Antibody variants against a ChsH2 OB-fold protein

The target was the ChsH2 C-terminal OB-fold domain-containing protein from Pseudomonadota, possibly a single domain of it.

Target sequence (residues unprefixed below): MGIAYQRCGTCNSTWYFRRSFCPRCGAGAPANVEAKGEGTIEAVTTVTRAPSPEWKAYAPYTMVLVAMPEGFRMMAHAEPGVAIGDKVTAEFVAFGERSIPKFKKT

Starting antibody Fv (heavy chain H:, light chain L:, each numbered sequentially): VH: QVQLVQSGAEVKKPGSSVKVSCKASGGTIDDAVISWVRQAPGQGLEWMGGIHAGMFIINYAQKFQGRVTITADESTSTAYMELSSLRSEDTAVYYCARWDVEEPDIPFAYWGRGTLVTVSS VL: DIQMTQSPSTLSASVGDRVTITCRASEGINIKVAWYQQKPGKAPKLLIYKDSTLQSGVPSRFSGSRSGTEFTLTISSLQPDDFATYYCQQSRFSSYTFGGGTKVEIK

Predicted structure:
């Protein structure tokens, strides 16, 4: 299982959330590409209390902004203890009924 | 351009709850954090919390922990803020605001027009 | 949480004056500050982000700067349209924190 992203065939911009047209230049038919799942922590914070009863089993959790070498950024969960500048690798974890990426230090 | 359309004004009694909606028009909410900011009459801006629906990330300001619940419905591109155990000091205009994950240095560029919630006996 | 102390709370000035509003952050490292304008009955409008970058459509008389933990919004020549309340905000660190606001009154 990997992180999928899109790349513009015209201007080479990259982005994570699927779109029909390049958000930078407007070109259609973006390529679907699998990322290596590596990145660098740009921001980090910890949520120490559950936001609701359904989330209680998942708190505390660490949330990060990750700069991906493929040229896009993504917000995600991470292992406790990551810091700005850390090199990290994604793994996929269950979060309710969905599978979401969670980053850990490389 | 993304527009944030909020639900209408509400009058509530102390001890009740209010739920305000914020619909993203011209875009989606799964690529952004929708935050809630309130402003009591004559007072400053106060961040309450935010949600990134696409990654299941919710964060609340400490002051509102236990009373605020922020949710989202990705299929309708709508975020919700519910505040419980209302008191008269919760009378305020409640704004939603959008932060784009792909543009992390540009904070709240898009705001809803606000929803007045009045708490009175 | 990072605290943002904004001053002054109220400022009276004439059209054409240079107006300066400051915010001081309780911690300075790895934060970025935004500035918002708010007119009565309206939502805040983003003016400046990343301390000094002007948002699209904002007049060039607005500028921002930082020195250590002190952040400054300057209006080089106050115009009638600039009568408003201004807020600083630390933009994304551990929490989003607004300054207390500065009401600019044209005299």
């Amino acid at each position: 299982m990997g992180i999928a992203y899109q790349r513009c065939g015209t201007c080479n911009s990259t982005w994570y959330f699927r779109r029909s047209f390049c958000p930078r230049c407007g070109a259609g038919a973006p390529a679907n590409v699998e990322a290596k799942g590596e990145g660098t922590i740009e921001a980090v914070t910890t949520v120490t209390r559950a936001p609701s009863p359904e989330w209680k089993a998942y708190a505390p959790y660490t949330m990060v902004l990750v700069a991906m070498p493929e040229g896009f950024r993504m917000m995600a969960h991470a292992e406790p203890g990551v810091a700005i500048g850390d090199k990290v690798t994604a793994e996929f974890v269950a979060f309710g009924e969905r599978s979401i990426p969670k980053f850990k230090k490389t | 351009q993304v527009q944030l359309v909020q639900s209408g004004a509400e009058v509530k009694k102390p001890g009740s709850s209010v739920k305000v909606s914020c619909k993203a028009s011209g875009g989606t909410i799964d690529d952004a954090v929708i935050s809630w900011v309130r402003q009591a009459p004559g007072q400053g801006l106060e961040w309450m919390g935010g949600i990134h629906a696409g990654m299941f990330i919710i964060n609340y300001a400490q002051k509102f922990q236990g009373r605020v619940t922020i949710t989202a419905d990705e299929s309708t591109s709508t975020a919700y803020m519910e505040l419980s155990s209302l008191r008269s000091e919760d009378t305020a205009v409640y704004y939603c605001a959008r932060w784009d994950v792909e543009e992390p240095d540009i904070p709240f560029a898009y705001w809803g027009r606000g929803t007045l919630v009045t708490v009175s006996s | 949480d990072i605290q943002m102390t904004q001053s002054p709370s109220t400022l009276s000035a004439s059209v054409g004056d240079r107006v300066t509003i400051t915010c001081r952050a309780s911690e300075g490292i790895n934060i970025k500050v935004a500035w918002y304008q708010q007119k009565p009955g309206k939502a805040p409008k983003l003016l400046i982000y990343k301390d000094s970058t002007l948002q699209s459509g904002v007049p060039s008389r607005f500028s921002g700067s930082r020195s250590g933990t002190e952040f400054t919004l300057t209006i080089s020549s106050l115009q009638p349209d600039d009568f408003a309340t201004y807020y600083c905000q630390q933009s994304r660190f551990s929490s989003y924190t607004f300054g207390g606001g500065t009401k600019v009154e044209i005299k």

All structures and binding effects came from computation, not measurement.

1. The predicted interaction between the target and the H:I57V+H:P104Y variant suffered badly. In CDR-H2, H:I57 had packed against M63, M75, A76 and H77, and the shorter valine no longer reached A76 or H77. In CDR-H3, H:Y104 kept the proline's contacts with L65 and R73 and added packing and a backbone hydrogen bond at M75. Underfilling at position 57 may have hurt, but the mutations were not separated. Neither was kept.

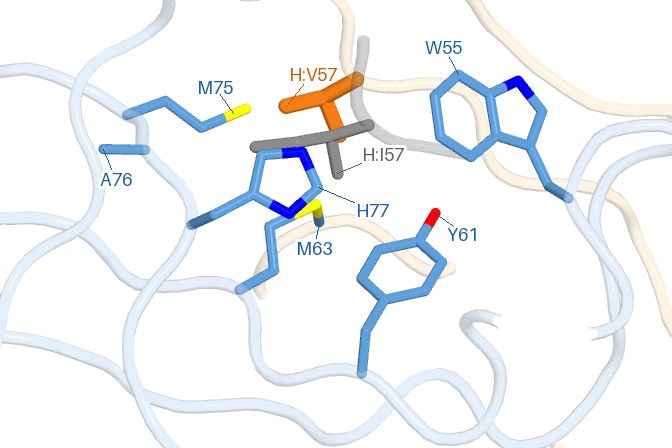
H:I57V near M63, M75, A76 and H77, with the old side chain gray, the new one orange and target residues blue. These views use one predicted model apiece and draw its polar contacts as dashes; only those that persist from model to model count as bonds in the text.

2. When H:I57L was introduced, predicted binding improved. Leucine retained all of isoleucine's partners and also reached Y61, while framework residue H:Q65 gained a hydrogen bond to the A50 backbone. The two side chains are the same size, so branching farther from the backbone probably suited this largely hydrophobic patch. This variant became the working design.

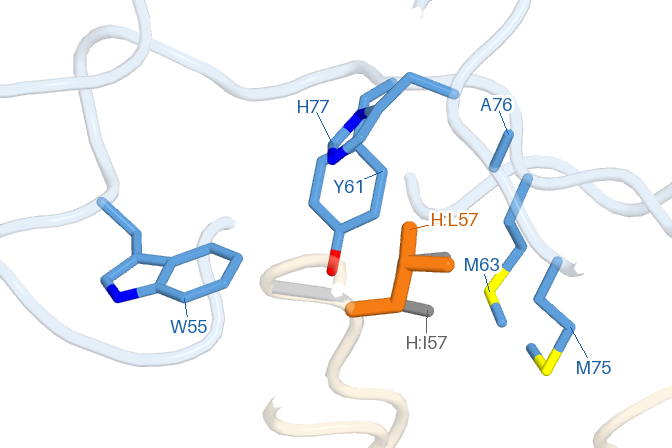
H:I57L among Y61, M63, M75, A76 and H77.

3. The H:N59L variant's affinity was predicted to sink below that of the working design. This CDR-H2 asparagine had rested against V47, whereas leucine touched M63 instead, and the H:Q65 bond to A50 disappeared. Extra hydrophobicity apparently did not make up for the shifted contacts, and asparagine stayed.

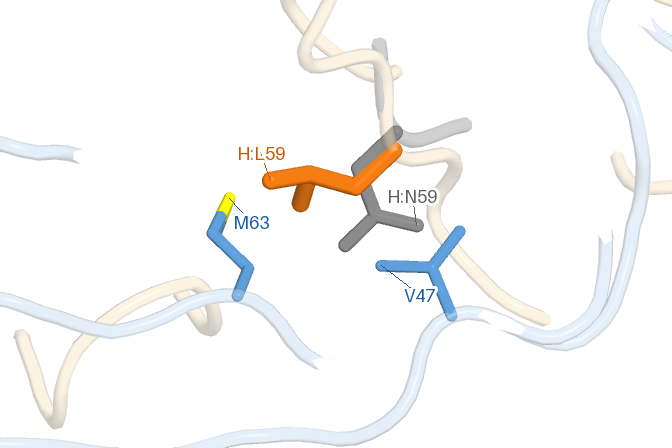
H:N59L with V47 and M63.

4. With H:I58L+H:N59L, modelled binding dropped sharply. H:L58, in CDR-H2, preserved isoleucine's packing on P51 and W55 and its main-chain hydrogen bond to Y61. H:L59 again traded V47 for M63. The loss exceeded that of H:N59L alone, suggesting a further cost from H:I58L in this pairing, although its contacts did not show why. Both were discarded.

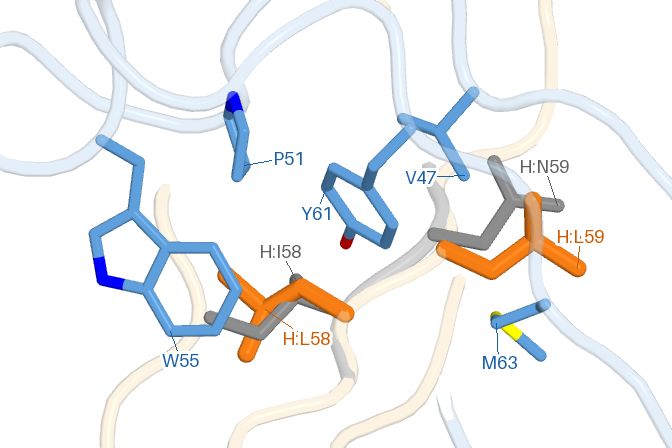
H:I58L+H:N59L near V47, P51, W55, Y61 and M63.

5. For L:F93Y, predicted binding went steeply downward. In CDR-L3, L:F93 had lain against A43, V44, T45, M63, V64, L65 and M75, a mostly nonpolar strand surface. Tyrosine kept most of that packing, hydrogen-bonded to the V64 backbone and bonded to T45 through its own main chain. Fitting a hydroxyl into this site may have cost more than the bonds returned. Phenylalanine remained.

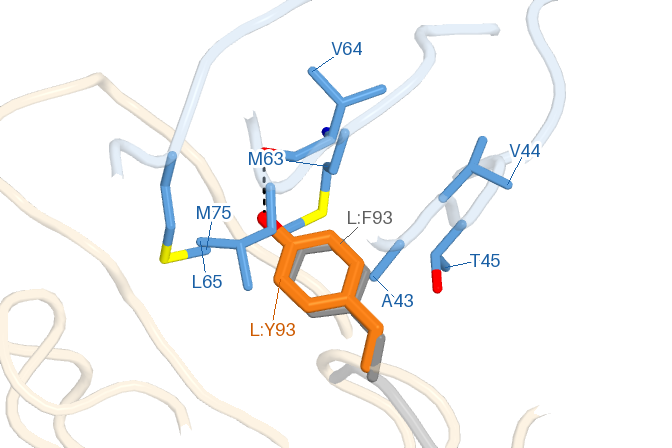
L:F93Y against A43, V44, T45, M63, V64, L65 and M75.

6. The modelled interaction between the target and the H:W99V+L:F93M variant suffered. H:W99, in CDR-H3, had only grazed M75, and valine made no lasting contact. L:M93 touched the same residues as phenylalanine, so the contacts offered little explanation. Tryptophan may have supported the loop, or flexible methionine may have packed less firmly. Neither mutation was carried forward.

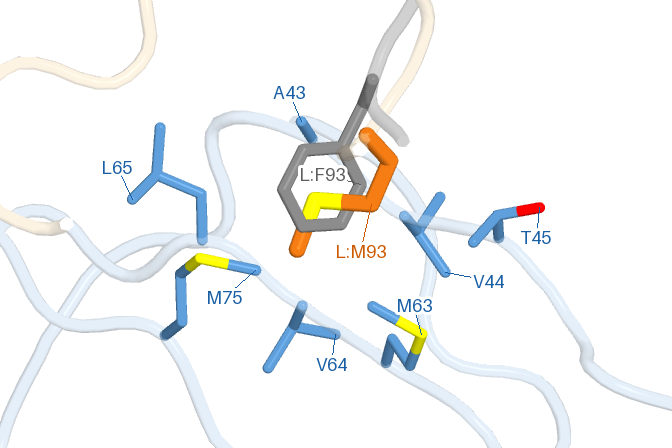
L:F93M beside A43, V44, T45, M63, V64, L65 and M75.

7. Once H:D31M was introduced, predicted binding weakened greatly. The CDR-H1 aspartate had packed on F17 and formed a salt bridge with R19. Methionine touched F17 and R18 but could not pair with a charge, and neighbouring H:D30 lost F17. A small acidic residue seemed to suit this arginine-bearing loop better, and it was retained.

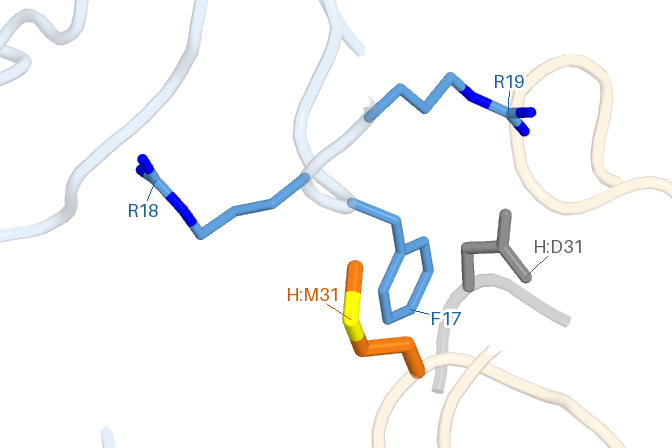
H:D31M near F17, R18 and R19.

8. The H:H52W variant's computed affinity fell far below that of the working design. Histidine in CDR-H2 had contacted both F17 and M75, but tryptophan held only M75, and the main-chain hydrogen bond from H:F56 to H77 was lost. The larger ring probably displaced its surroundings. New salt bridges from CDR-H3 to R19 and R73 did not rescue the variant, which was dropped.

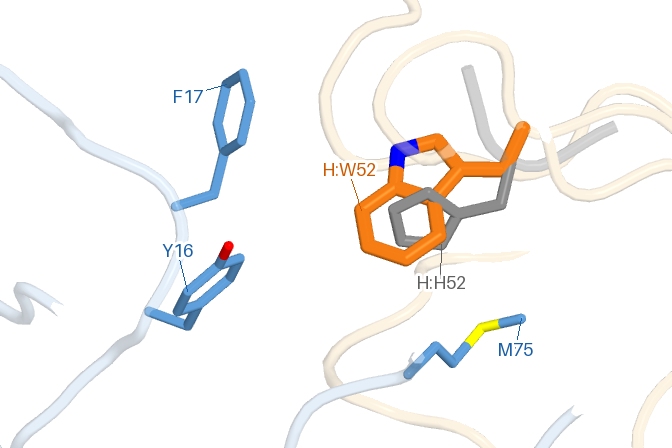
H:H52W with Y16, F17 and M75.

9. With H:E102F, binding rose in the model. This CDR-H3 glutamate had touched W15 and hydrogen-bonded to the backbones of Y16 and R73. Phenylalanine gave up those bonds and packed against S13, W15, P23 and R24, while H:V101 gained R73. The broader packing plausibly outweighed the lost polar contacts, including the salt bridge between H:D31 and R19. The mutation joined H:I57L in the working design.

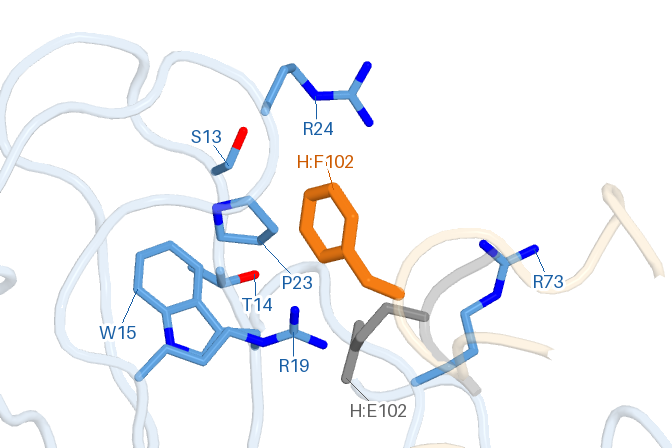
H:E102F near S13, W15, P23, R24 and R73.

10. For H:H52W, now alongside H:F102, predicted binding headed sharply downward. Tryptophan again kept M75 and lost F17. This time H:M55 also left F17, and H:I58 left W55. The same result in a second background strengthened the inference that the ring was too bulky here, and histidine stayed.

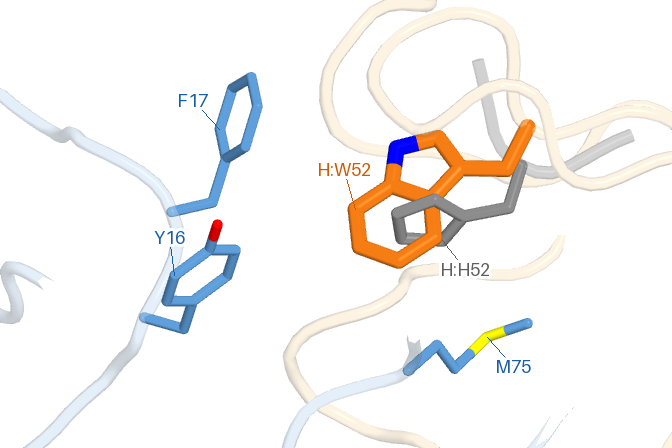
H:H52W in the H:F102 background, with Y16, F17 and M75.

11. The predicted interaction between the target and the H:L57D variant suffered severely. Leucine had packed among Y61, M63, M75, A76 and H77. With aspartate, the complex could not be modelled reliably, so no new contacts could be read. Burying a short, charged side chain in that patch was a likely cause. Leucine was kept.

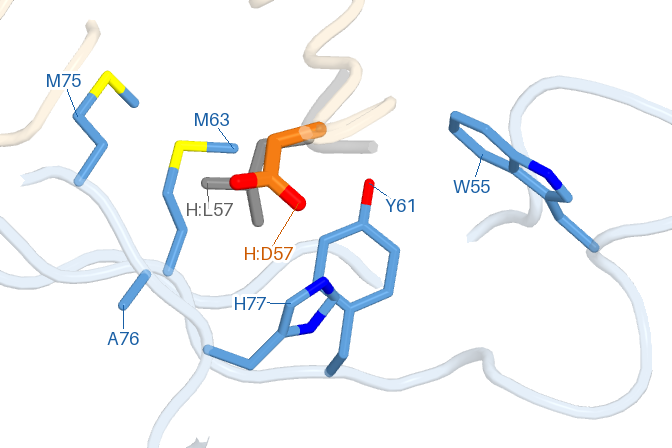
H:L57D laid onto the earlier design's pose, near Y61, M63, M75, A76 and H77.

12. When H:D31L was introduced, computed binding weakened markedly. Aspartate had touched only F17 in this working design, and leucine made no stable contact. H:D30 took over a salt bridge to R19 from H:D100. Since H:D31 had already lost its own bridge, its value probably extended beyond that pairing, perhaps to loop shape or general charge balance. It remained in place.

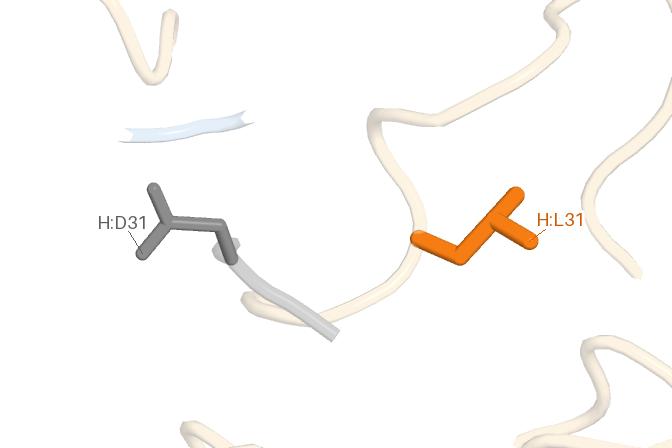
H:D31L with the old binder laid onto the new pose and no target residue close enough to draw.

13. The H:I58M variant's affinity was predicted to stay about level with that of the working design. Methionine reproduced the packing on P51 and W55 and the hydrogen bond to Y61, which came from the main chain and needed no particular side chain. With no clear gain, isoleucine was retained.

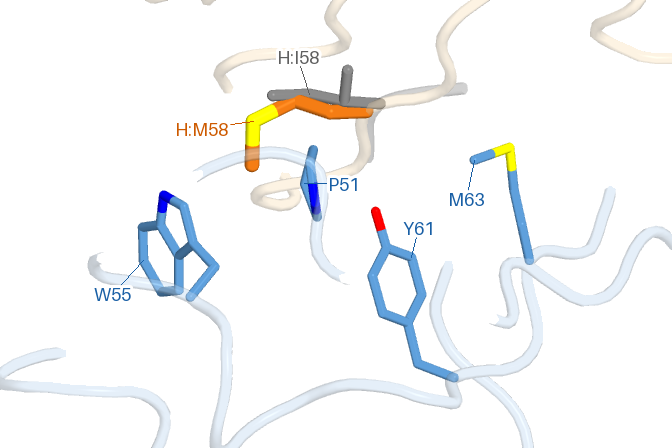
H:I58M beside P51, W55, Y61 and M63.

14. With L:F93S, modelled binding dropped steeply. Serine stayed near A43 and V44 and formed hydrogen bonds with V44 and T45, but lost phenylalanine's packing on M63, V64, L65 and M75. As with tyrosine, added polar bonds seemed a poor substitute for a nonpolar fit. The mutation was rejected.

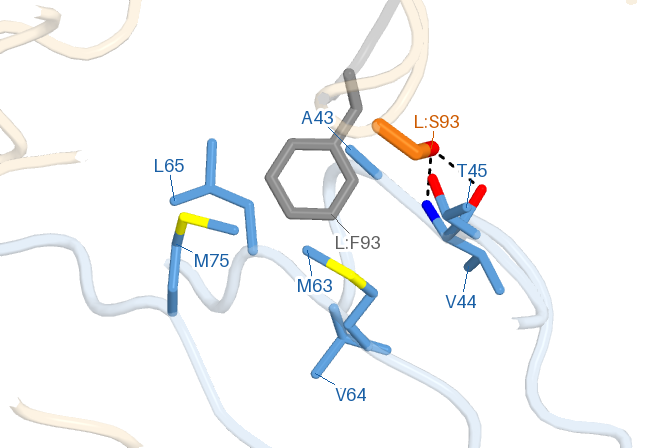
L:F93S facing A43, V44, T45, M63, V64, L65 and M75.

15. For H:F102Q+L:F93L, predicted binding moved upward. Glutamine left the S13, W15, P23 and R24 patch to pack on R73 and hydrogen-bond to its backbone. L:L93 kept phenylalanine's partners and added a main-chain hydrogen bond to T45. R19 exchanged H:D100 for H:T28 and H:D30, and no longer lay near the like-charged H:R98. Neither mutation could be credited alone, and both were kept.

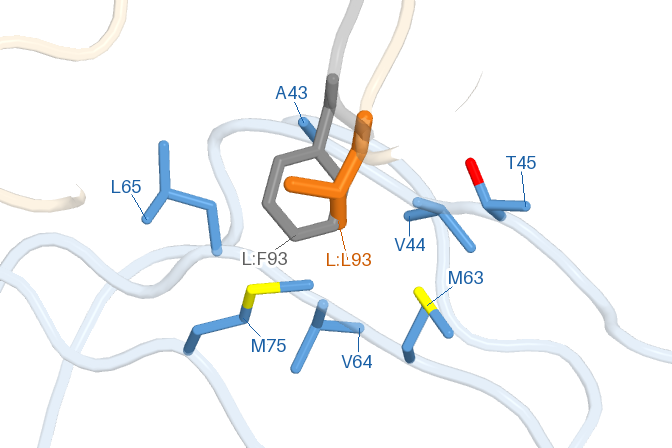
L:F93L against A43, V44, T45, M63, V64, L65 and M75.

This last variant was the best overall, differing from the start by H:I57L+H:E102Q+L:F93L. Its predicted binding was far better than that of the starting antibody, and its interface was modelled with confidence.

Final sequence: VH: QVQLVQSGAEVKKPGSSVKVSCKASGGTIDDAVISWVRQAPGQGLEWMGGIHAGMFLINYAQKFQGRVTITADESTSTAYMELSSLRSEDTAVYYCARWDVQEPDIPFAYWGRGTLVTVSS VL: DIQMTQSPSTLSASVGDRVTITCRASEGINIKVAWYQQKPGKAPKLLIYKDSTLQSGVPSRFSGSRSGTEFTLTISSLQPDDFATYYCQQSRLSSYTFGGGTKVEIK

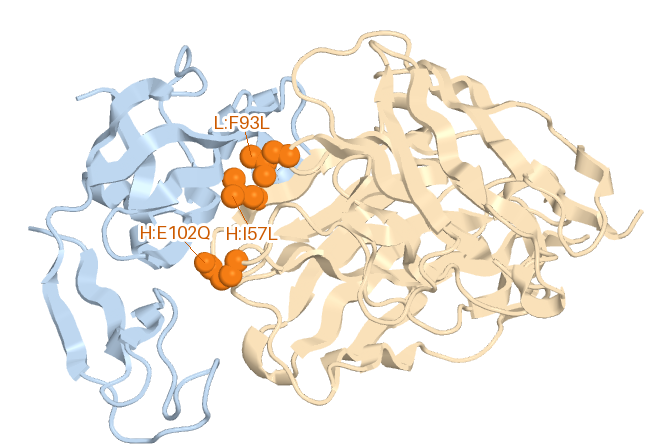
The final complex, with the target pale blue, the binder pale orange and side chains that differ from the start as orange spheres.

The predictions favored well-fitted nonpolar side chains on the strand surface around M63 and M75. Leucine did best at H:57. At L:93, phenylalanine or leucine served, the latter tested only with H:Q102. Isoleucine and methionine were comparable at H:58, against P51 and W55. H:M55 and H:F56, never varied, extended the packing toward P101 and F95.

Near F17 and R19, the predictions favored histidine at H:52 and aspartate at H:31, and beside V47, asparagine at H:59. H:102 was more flexible, accepting phenylalanine toward W15 or, together with L:L93, glutamine toward R73.

They argued against charge at H:57, hydroxyl-bearing residues at L:93, tryptophan at H:52, and hydrophobic replacements at H:31 or H:59. New hydrogen bonds and salt bridges often appeared in variants predicted to bind worse, so preserving the nonpolar fit was the more dependable guide.